# Designing a minibinder for Ketobacter DnaJ

The target is the molecular chaperone DnaJ from an unclassified Ketobacter, possibly just one domain of it.

Target sequence: MRNPLLPSLLGLLHQQRSDGAEGVSAHQLLVRLAEHPAFSELAPTPQLQLFQKNFLLMNGLYQLQSRLWQEEQLFLSISVLHIELLSPGQGSGQTRLDEASALREYYLDWENFGQTEGGVEKLLDSFWTLFGGSEQRQTALKLLGLDQDVTEQQIKKRYRVLAARYHPDKGGDEIRFIEIRQAYETLIKS

Starting binder: MSEEEEEEEEEIRRQLRQLRREIGEVVREIVELEAEGEDGEEVDDYWEEFQYLMWRFVILAKK

The two are predicted to dock like this:
């Protein structure tokens, strides 16, 4: 699968190396990529979008790691807190291959982008399940744009407005429609 | 399976549940800070914690 970030990432890594700066964090790279068009196509839910941005970044870095070595003889060091493009002999030379292999395997597998058991959508669903009803209710109410002191009738009215606005039959955003429905079901179930 | 293997699997499941809670908490913090327009050191620190927790999750989930 093609990662849309690759050209921009490659440029940023070469700029970091050319400037002689020490390595950067994943967040620092995401800030520099904040206006990249690919991010406008991600899920509208901020939590899921955060997981997707991180996945696209790490996937891109691991893809570039092989290319930079093969084509330019540059070593891209990828660790949890530090990302740095190095000339041969500049780095520590220390590599924890088993840890790097596990992360590389996870992020290069596009099935982890959303729908698999270890994927980012599953992680988010587990978060909702594990934190209990009161926090779940609060988050669902925020998703519908409602205060905590609302009646069931007010919840139903708000849902009807949002569902009609985002309904797929009227050209609405299907992902947003599903999120609204799930929030509503959470609220009327408890 | 031995009792030791069952205890080890249960401990791994418990740690995975704890990691998912911690990841969700950090994600909530980041989303709130970014919604307020924060882009400084505090957001950086939470993103570093997020990366660390994801790393632990990936390593542990392979077991």

Every structure and binding outcome here is a computational prediction, not a measurement.

## Variant 1

In the binder's first helix, R17 grazes target L130 and R20 rests on target S126. In its second, F57 meets target L123, and K62 forms a salt bridge with target E105. Do R17->V, R20->Y, F57->A and K62->R favour or disfavour binding?

They are predicted to do neither, so the starting design remains the parent. The pose shifts, V17 and A57 make no lasting contact, and R62 keeps the bridge. Y20 reaches target L123, perhaps replacing the lost ring.

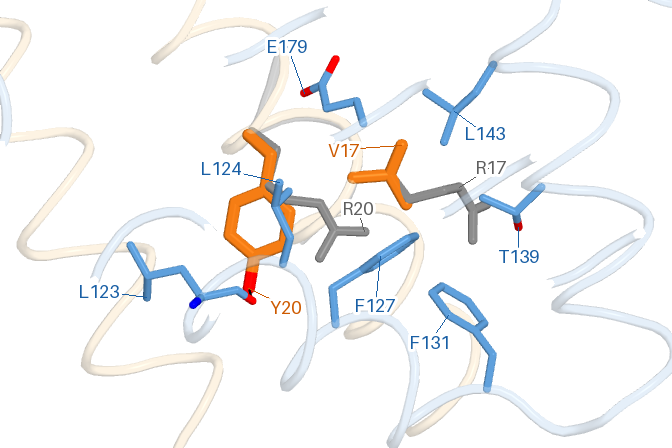
R20->Y and R17->V near target L123 and F127, with the old binder overlaid on the new pose, old side chains gray, new ones orange and target residues blue. Dashes in these pictures mark polar contacts in a single prediction; some don't hold up in repeat predictions, and the text doesn't count them.

## Variant 2

Binder I23 touches target F51, G24 skims F127, V27 sits against Q47, L50 and F51, and D44 hydrogen-bonds to H27. What would you expect from I23->V, G24->R, V27->T and D44->L?

Weaker predicted binding. R24 and T27 hydrogen-bond to target Q47, but positions 23 and 27 both leave target F51, and L44 cannot keep aspartate's bond. The new polar contacts apparently fail to repay these losses.

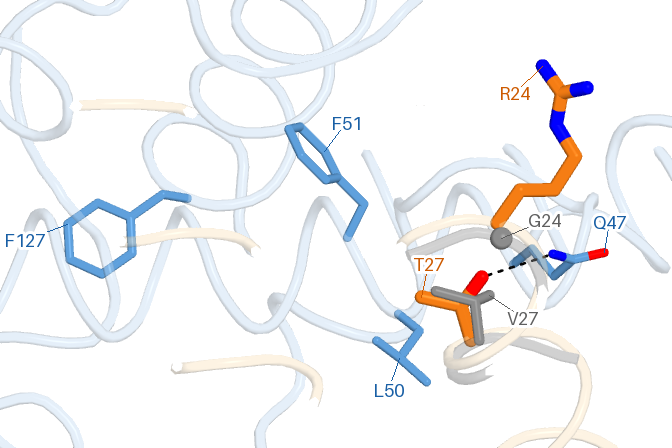
V27->T and G24->R beside target Q47, L50 and F51.

## Variant 3

Binder E9 has no target partner, while E48 touches target L81, F57 meets L123, and V58 lies against L103 and Y106. Is binding better after E9->R, E48->N, F57->H and V58->I?

Better, yes, by prediction, and this becomes the parent. R9 remains free, N48 and H57 keep their partners, and I58 also reaches target Y107. Binder D44 gains a hydrogen bond to target S25. Isoleucine may fill its hydrophobic site more fully, though no substitution is tested alone.

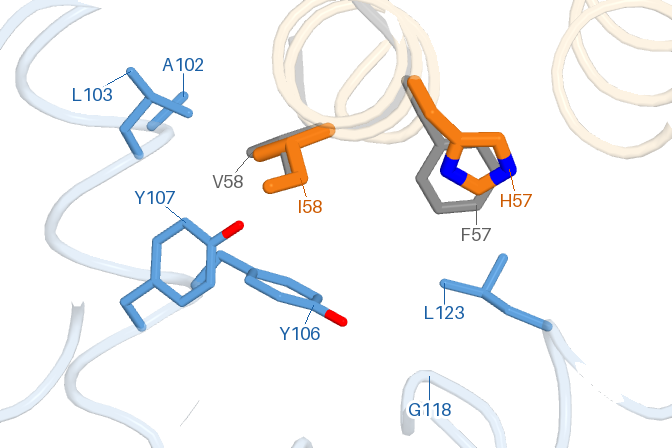
V58->I and F57->H with target L103, Y106, Y107 and L123.

## Variant 4

Binder V31 covers target P46 and Q47, loop residue D39 grazes H27, D44 bonds to S25 and H27, and W47 spans H27, L30, L50 and N54. Do V31->L, D39->I, D44->E and W47->A make a weaker binder?

Yes, the model says weaker. L31 adds target L50, I39 has no partner, and E44 loses the bond to target H27. A47 retains only target H27, so removing the large ring is a likely cost.

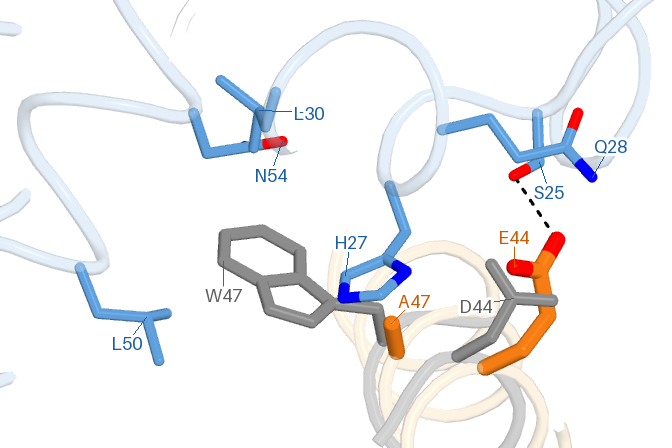
D44->E and W47->A facing target S25, H27, L30 and L50.

## Variant 5

Binder V27 nestles against target Q47, L50 and F51, V43 touches H27, W55 covers V80, E99 and L103, and H57 meets L123. Do V27->H, V43->N, W55->M and H57->V help or hinder?

They hinder predicted binding severely, and the pose shifts. N43 keeps its partner, M55 loses target E99, and V57 moves to target F127. The new histidine bonds to target Q47's backbone, but binder positions 23 and 27 again lose target F51, suggesting that polar groups suit position 27 poorly.

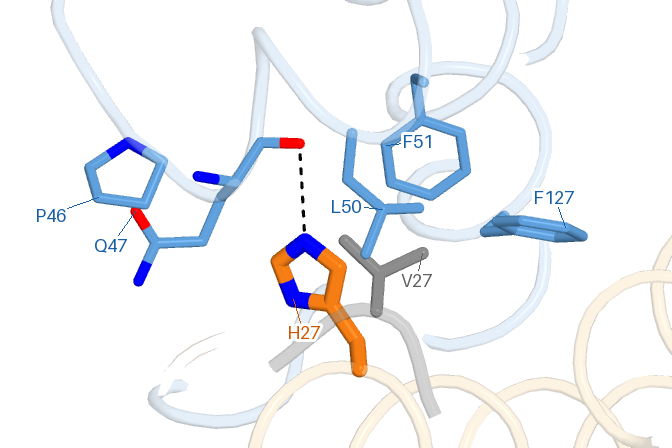
V27->H beside target Q47, L50 and F51.

## Variant 6

Binder V31 touches target P46 and Q47, D44 bonds to S25 and H27, M54 meets L123, and I59 rests on E99. What might V31->I, D44->S, M54->R and I59->L do to binding?

Probably nothing, the prediction suggests, and the parent stays. I31 and L59 preserve their contacts, and S44 still bonds to target H27. R54 lies against target F51 and bonds to Y106, its long chain plausibly standing in for methionine.

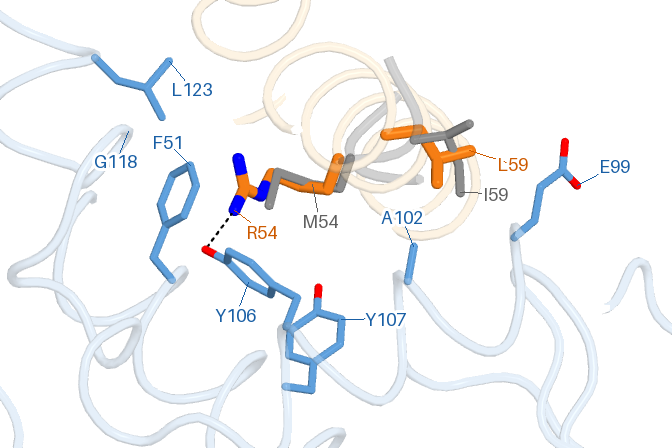
M54->R and I59->L with target F51, E99 and Y106.

## Variant 7

Binder R14 has no partner, I23 touches target F51, F50 covers L50, F51 and N54, and I58 meets L103, Y106 and Y107. Is binding better after R14->E, I23->V, F50->L and I58->V?

No, it is predicted to be far worse. E14 stays free and V23 adds target F127, but the leucine only grazes target L50, and V58 trades target Y107 for A102. Shrinking two interface side chains probably loosens the fit.

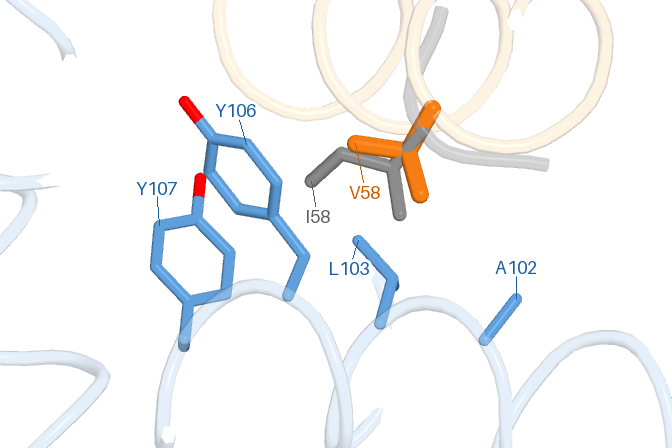
I58->V against target L103, Y106 and Y107.

## Variant 8

Binder R21 touches target L130, I23 meets F51, F50 covers L50, F51 and N54, and W55 spans V80, E99 and L103. Do R21->L, I23->V, F50->M and W55->R weaken binding?

No, computed binding is about unchanged, and the parent stands. L21 adds target F131, V23 holds F51, and M50 keeps only N54. R55 bonds to target I78's backbone. These gains may offset the lost rings, so neither ring appears indispensable.

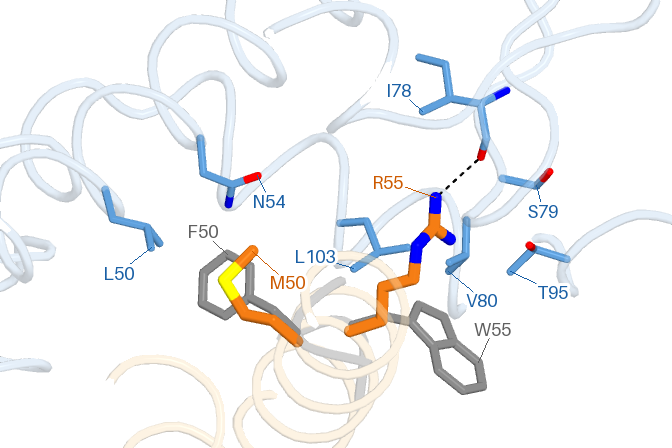
W55->R and F50->M near target N54, I78 and V80.

## Variant 9

Binder I30 touches target L50, D39 skims H27, W47 spans H27, L30, L50 and N54, and I58 meets L103, Y106 and Y107. Do I30->L, D39->S, W47->Y and I58->L favour binding?

They strongly disfavour it in the model. S39 has no partner, yet both leucines keep their contacts, and Y47 adds target A26 and a bond to N54. These contacts hardly explain the drop. Altered shapes may disturb the neighbours, since binder I23, Q51 and H57 each lose a partner.

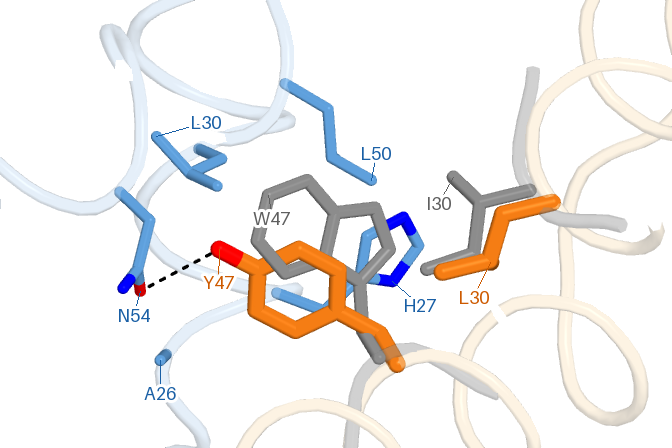
W47->Y and I30->L with target H27, L30, L50 and N54.

## Variant 10

Binder R17 has no steady partner, V31 covers target P46 and Q47, V43 touches H27, and F50 meets L50, F51 and N54. What would you expect of R17->A, V31->S, V43->L and F50->L?

Much weaker predicted binding. A17 stays free and L43 keeps its partner, but S31 leaves target P46, and leucine at 50 again makes only glancing contact. Binder V27 also loses target L50, so thinner hydrophobic packing is the likely cause.

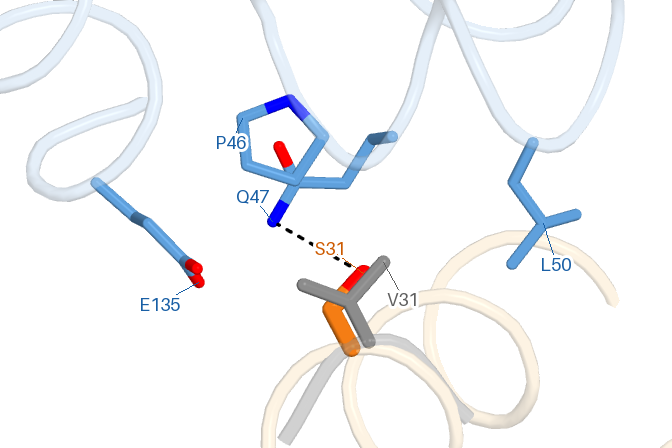
V31->S beside target P46, Q47 and L50.

## Variant 11

On the second helix, binder D44 bonds to target S25 and H27, Q51 touches A26 and V80 and bonds to N54, Y52 grazes V80, and W55 covers V80, E99 and L103. Is binding better after D44->H, Q51->M, Y52->Q and W55->D?

Yes, it is predicted to improve, and this is the new parent. H44 bonds to target H27 and touches Q28, M51 adds target L30, Q52 settles on target V80 and L81, and D55 keeps only L103. Methionine may suit this largely nonpolar site better than glutamine, but the four substitutions share the credit.

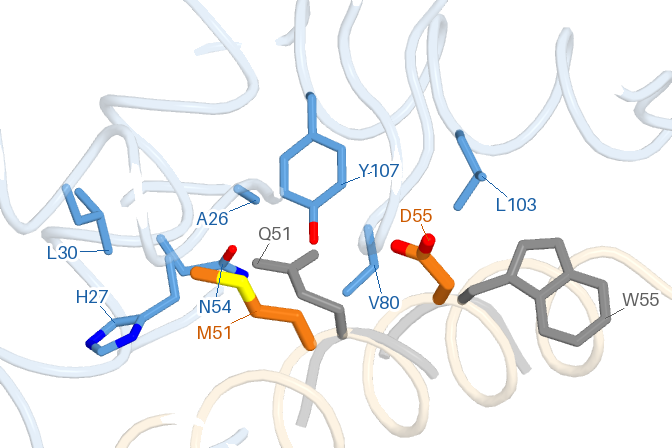
Q51->M and W55->D with target A26, L30, V80 and L103.

## Variant 12

Binder R28 touches target F131, V31 covers P46 and Q47, D55 meets L103, and I59 rests on E99 and L103. Do R28->K, V31->E, D55->P and I59->T make a weaker binder?

Yes, far weaker by prediction, with a different pose. K28 loses contact, E31 only skims the region around target F131, and P55 and T59 move to target Y106. A charge on a nonpolar patch and a helix-disrupting proline are both plausible causes.

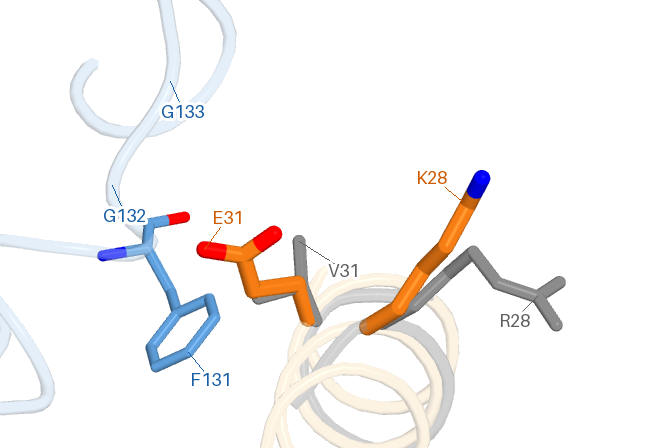
V31->E and R28->K near target F131, G132 and G133, with the old binder overlaid on the new pose.

## Variant 13

Binder G24 grazes target F131, I30 touches L50, N48 meets L81, and F50 covers L50, F51 and N54. Do G24->N, I30->Y, N48->D and F50->Y help or hinder?

They hinder modelled binding greatly. N24 has no partner, while Y30 and D48 keep theirs. Y50 loses target F51, and binder R20, R21 and I23 lose contacts too. The bulkier tyrosines may pry the first helix away.

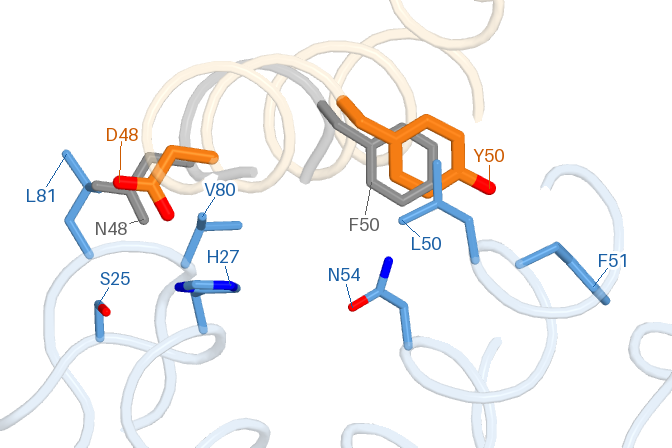
F50->Y and N48->D with target L50, F51, N54 and L81.

## Variant 14

Binder E25 skims target S134, N48 touches L81, I59 meets E99 and L103, and K62 pairs with E105. What might E25->N, N48->S, I59->T and K62->R do?

Probably nothing to predicted binding, so the parent stays. N25 has no partner, S48 makes only light contact, T59 keeps target E99, and R62 preserves the salt bridge. These positions seem to tolerate modest changes.

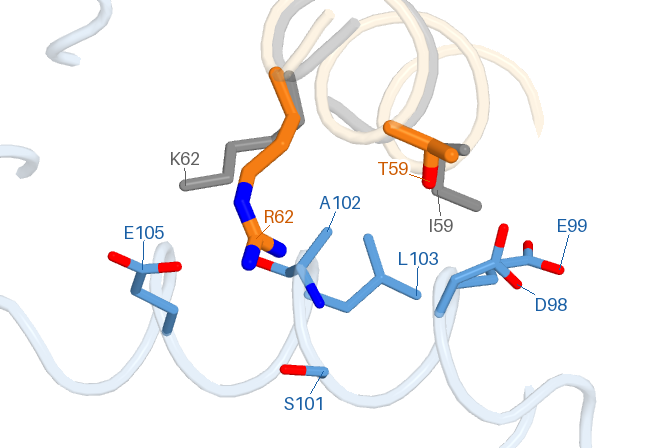
K62->R and I59->T beside target E99, A102 and E105.

## Variant 15

Binder E25 grazes target S134, W47 spans H27, L30 and L50, I59 meets E99 and L103, and K62 pairs with E105. Is binding better after E25->K, W47->F, I59->L and K62->Y?

No, it is computed to be worse. K25 is free, L59 keeps its contacts, and Y62 replaces the salt bridge with a hydrogen bond. F47 adds target A26, but binder H44 loses its bond to target H27 and M51 leaves target L30. The smaller ring may support these neighbours less well.

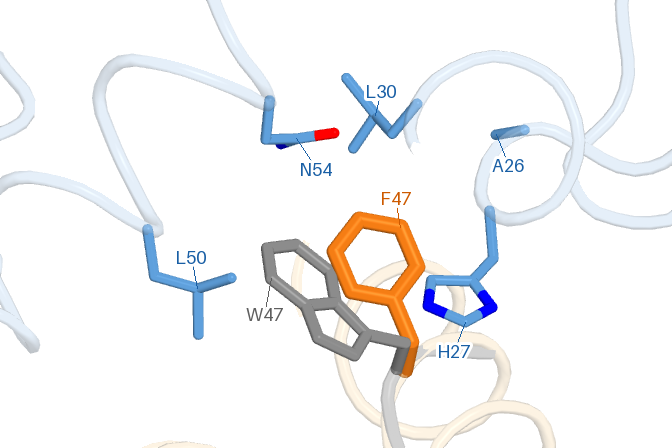
W47->F against target A26, H27, L30 and L50.

## Variant 16

Binder Q15 has no partner, H44 bonds to target H27, Q52 touches V80 and L81, and K62 pairs with E105. Do Q15->E, H44->S, Q52->I and K62->A weaken binding?

No, predicted binding is about the same, and the parent is kept. E15 stays free, S44 retains the hydrogen bond, and I52 keeps both partners. A62 gives up the salt bridge, which therefore appears dispensable.

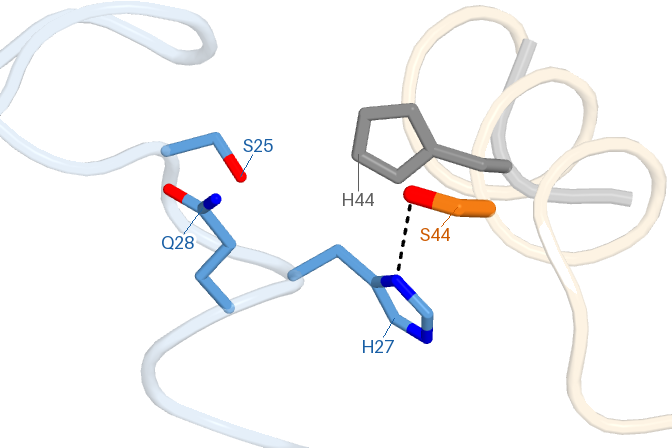
H44->S near target S25, H27 and Q28.

## Variant 17

Binder R21 touches target L130, R28 meets F131, I30 rests on L50, and D55 contacts L103. Do R21->K, R28->E, I30->G and D55->M favour or disfavour binding?

They disfavour it sharply in the prediction, and the pose changes. K21, E28 and G30 all lose contact, while M55 moves to target F51. Glycine removes a packing side chain and destabilises helices, which may help dislodge the binder.

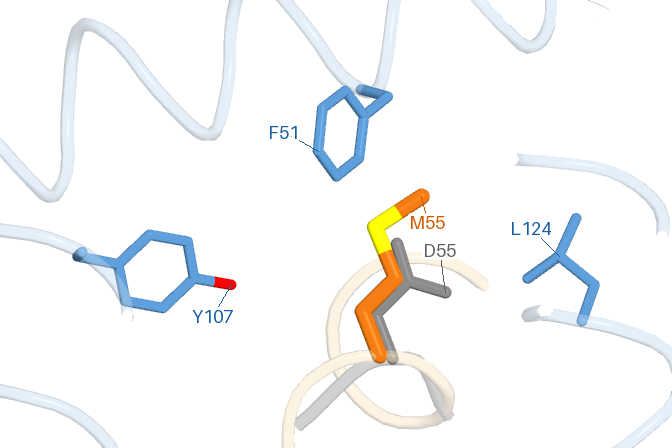
D55->M near target F51 and Y107, with the old binder overlaid on the new pose.

## The best design and what the target wants

Variant 11 is the best design overall, with a confidently predicted interface. It carries E9->R, E48->N, F57->H and V58->I from variant 3, plus D44->H, Q51->M, Y52->Q and W55->D.

Final binder: MSEEEEEEREEIRRQLRQLRREIGEVVREIVELEAEGEDGEEVHDYWNEFMQLMDRHIILAKK

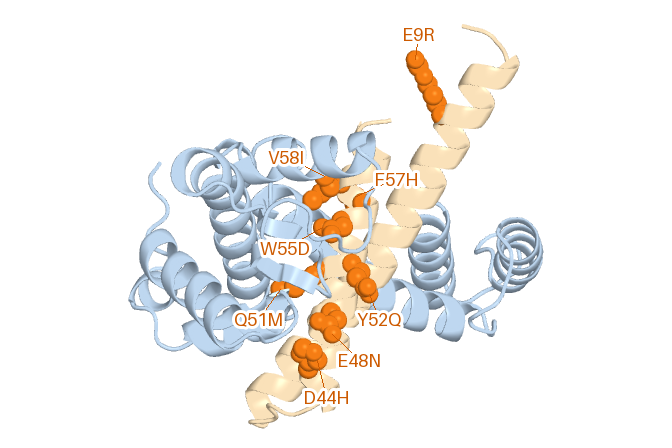
The final complex, with the target pale blue, the binder pale orange and side chains that differ from the start as orange spheres.

The predictions favour a closely fitted hydrophobic core, though grouped substitutions make each preference an inference. On the first helix, they favour binder V27, I30 and valine or isoleucine at 31, covering target P46, Q47, L50 and F51. On the second, they favour W47 and M51 near target L30, F50 against target L50, F51 and N54, and I58 against target L103, Y106 and Y107. Methionine is tolerated at 50 in one variant.

Binder position 44 does well with histidine, serine or aspartate bonding to target H27. Positions 48, 52, 59 and 62 allow more variety, and 55 accommodates tryptophan, arginine or aspartate.

The substitutions to avoid are those seen only in variants predicted to bind less well: polar residues at binder positions 27 and 31, leucine or tyrosine at 50, proline or methionine at 55, and every tested replacement of R28, I30, W47 or I58. New hydrogen bonds seem a poor trade for lost hydrophobic fit.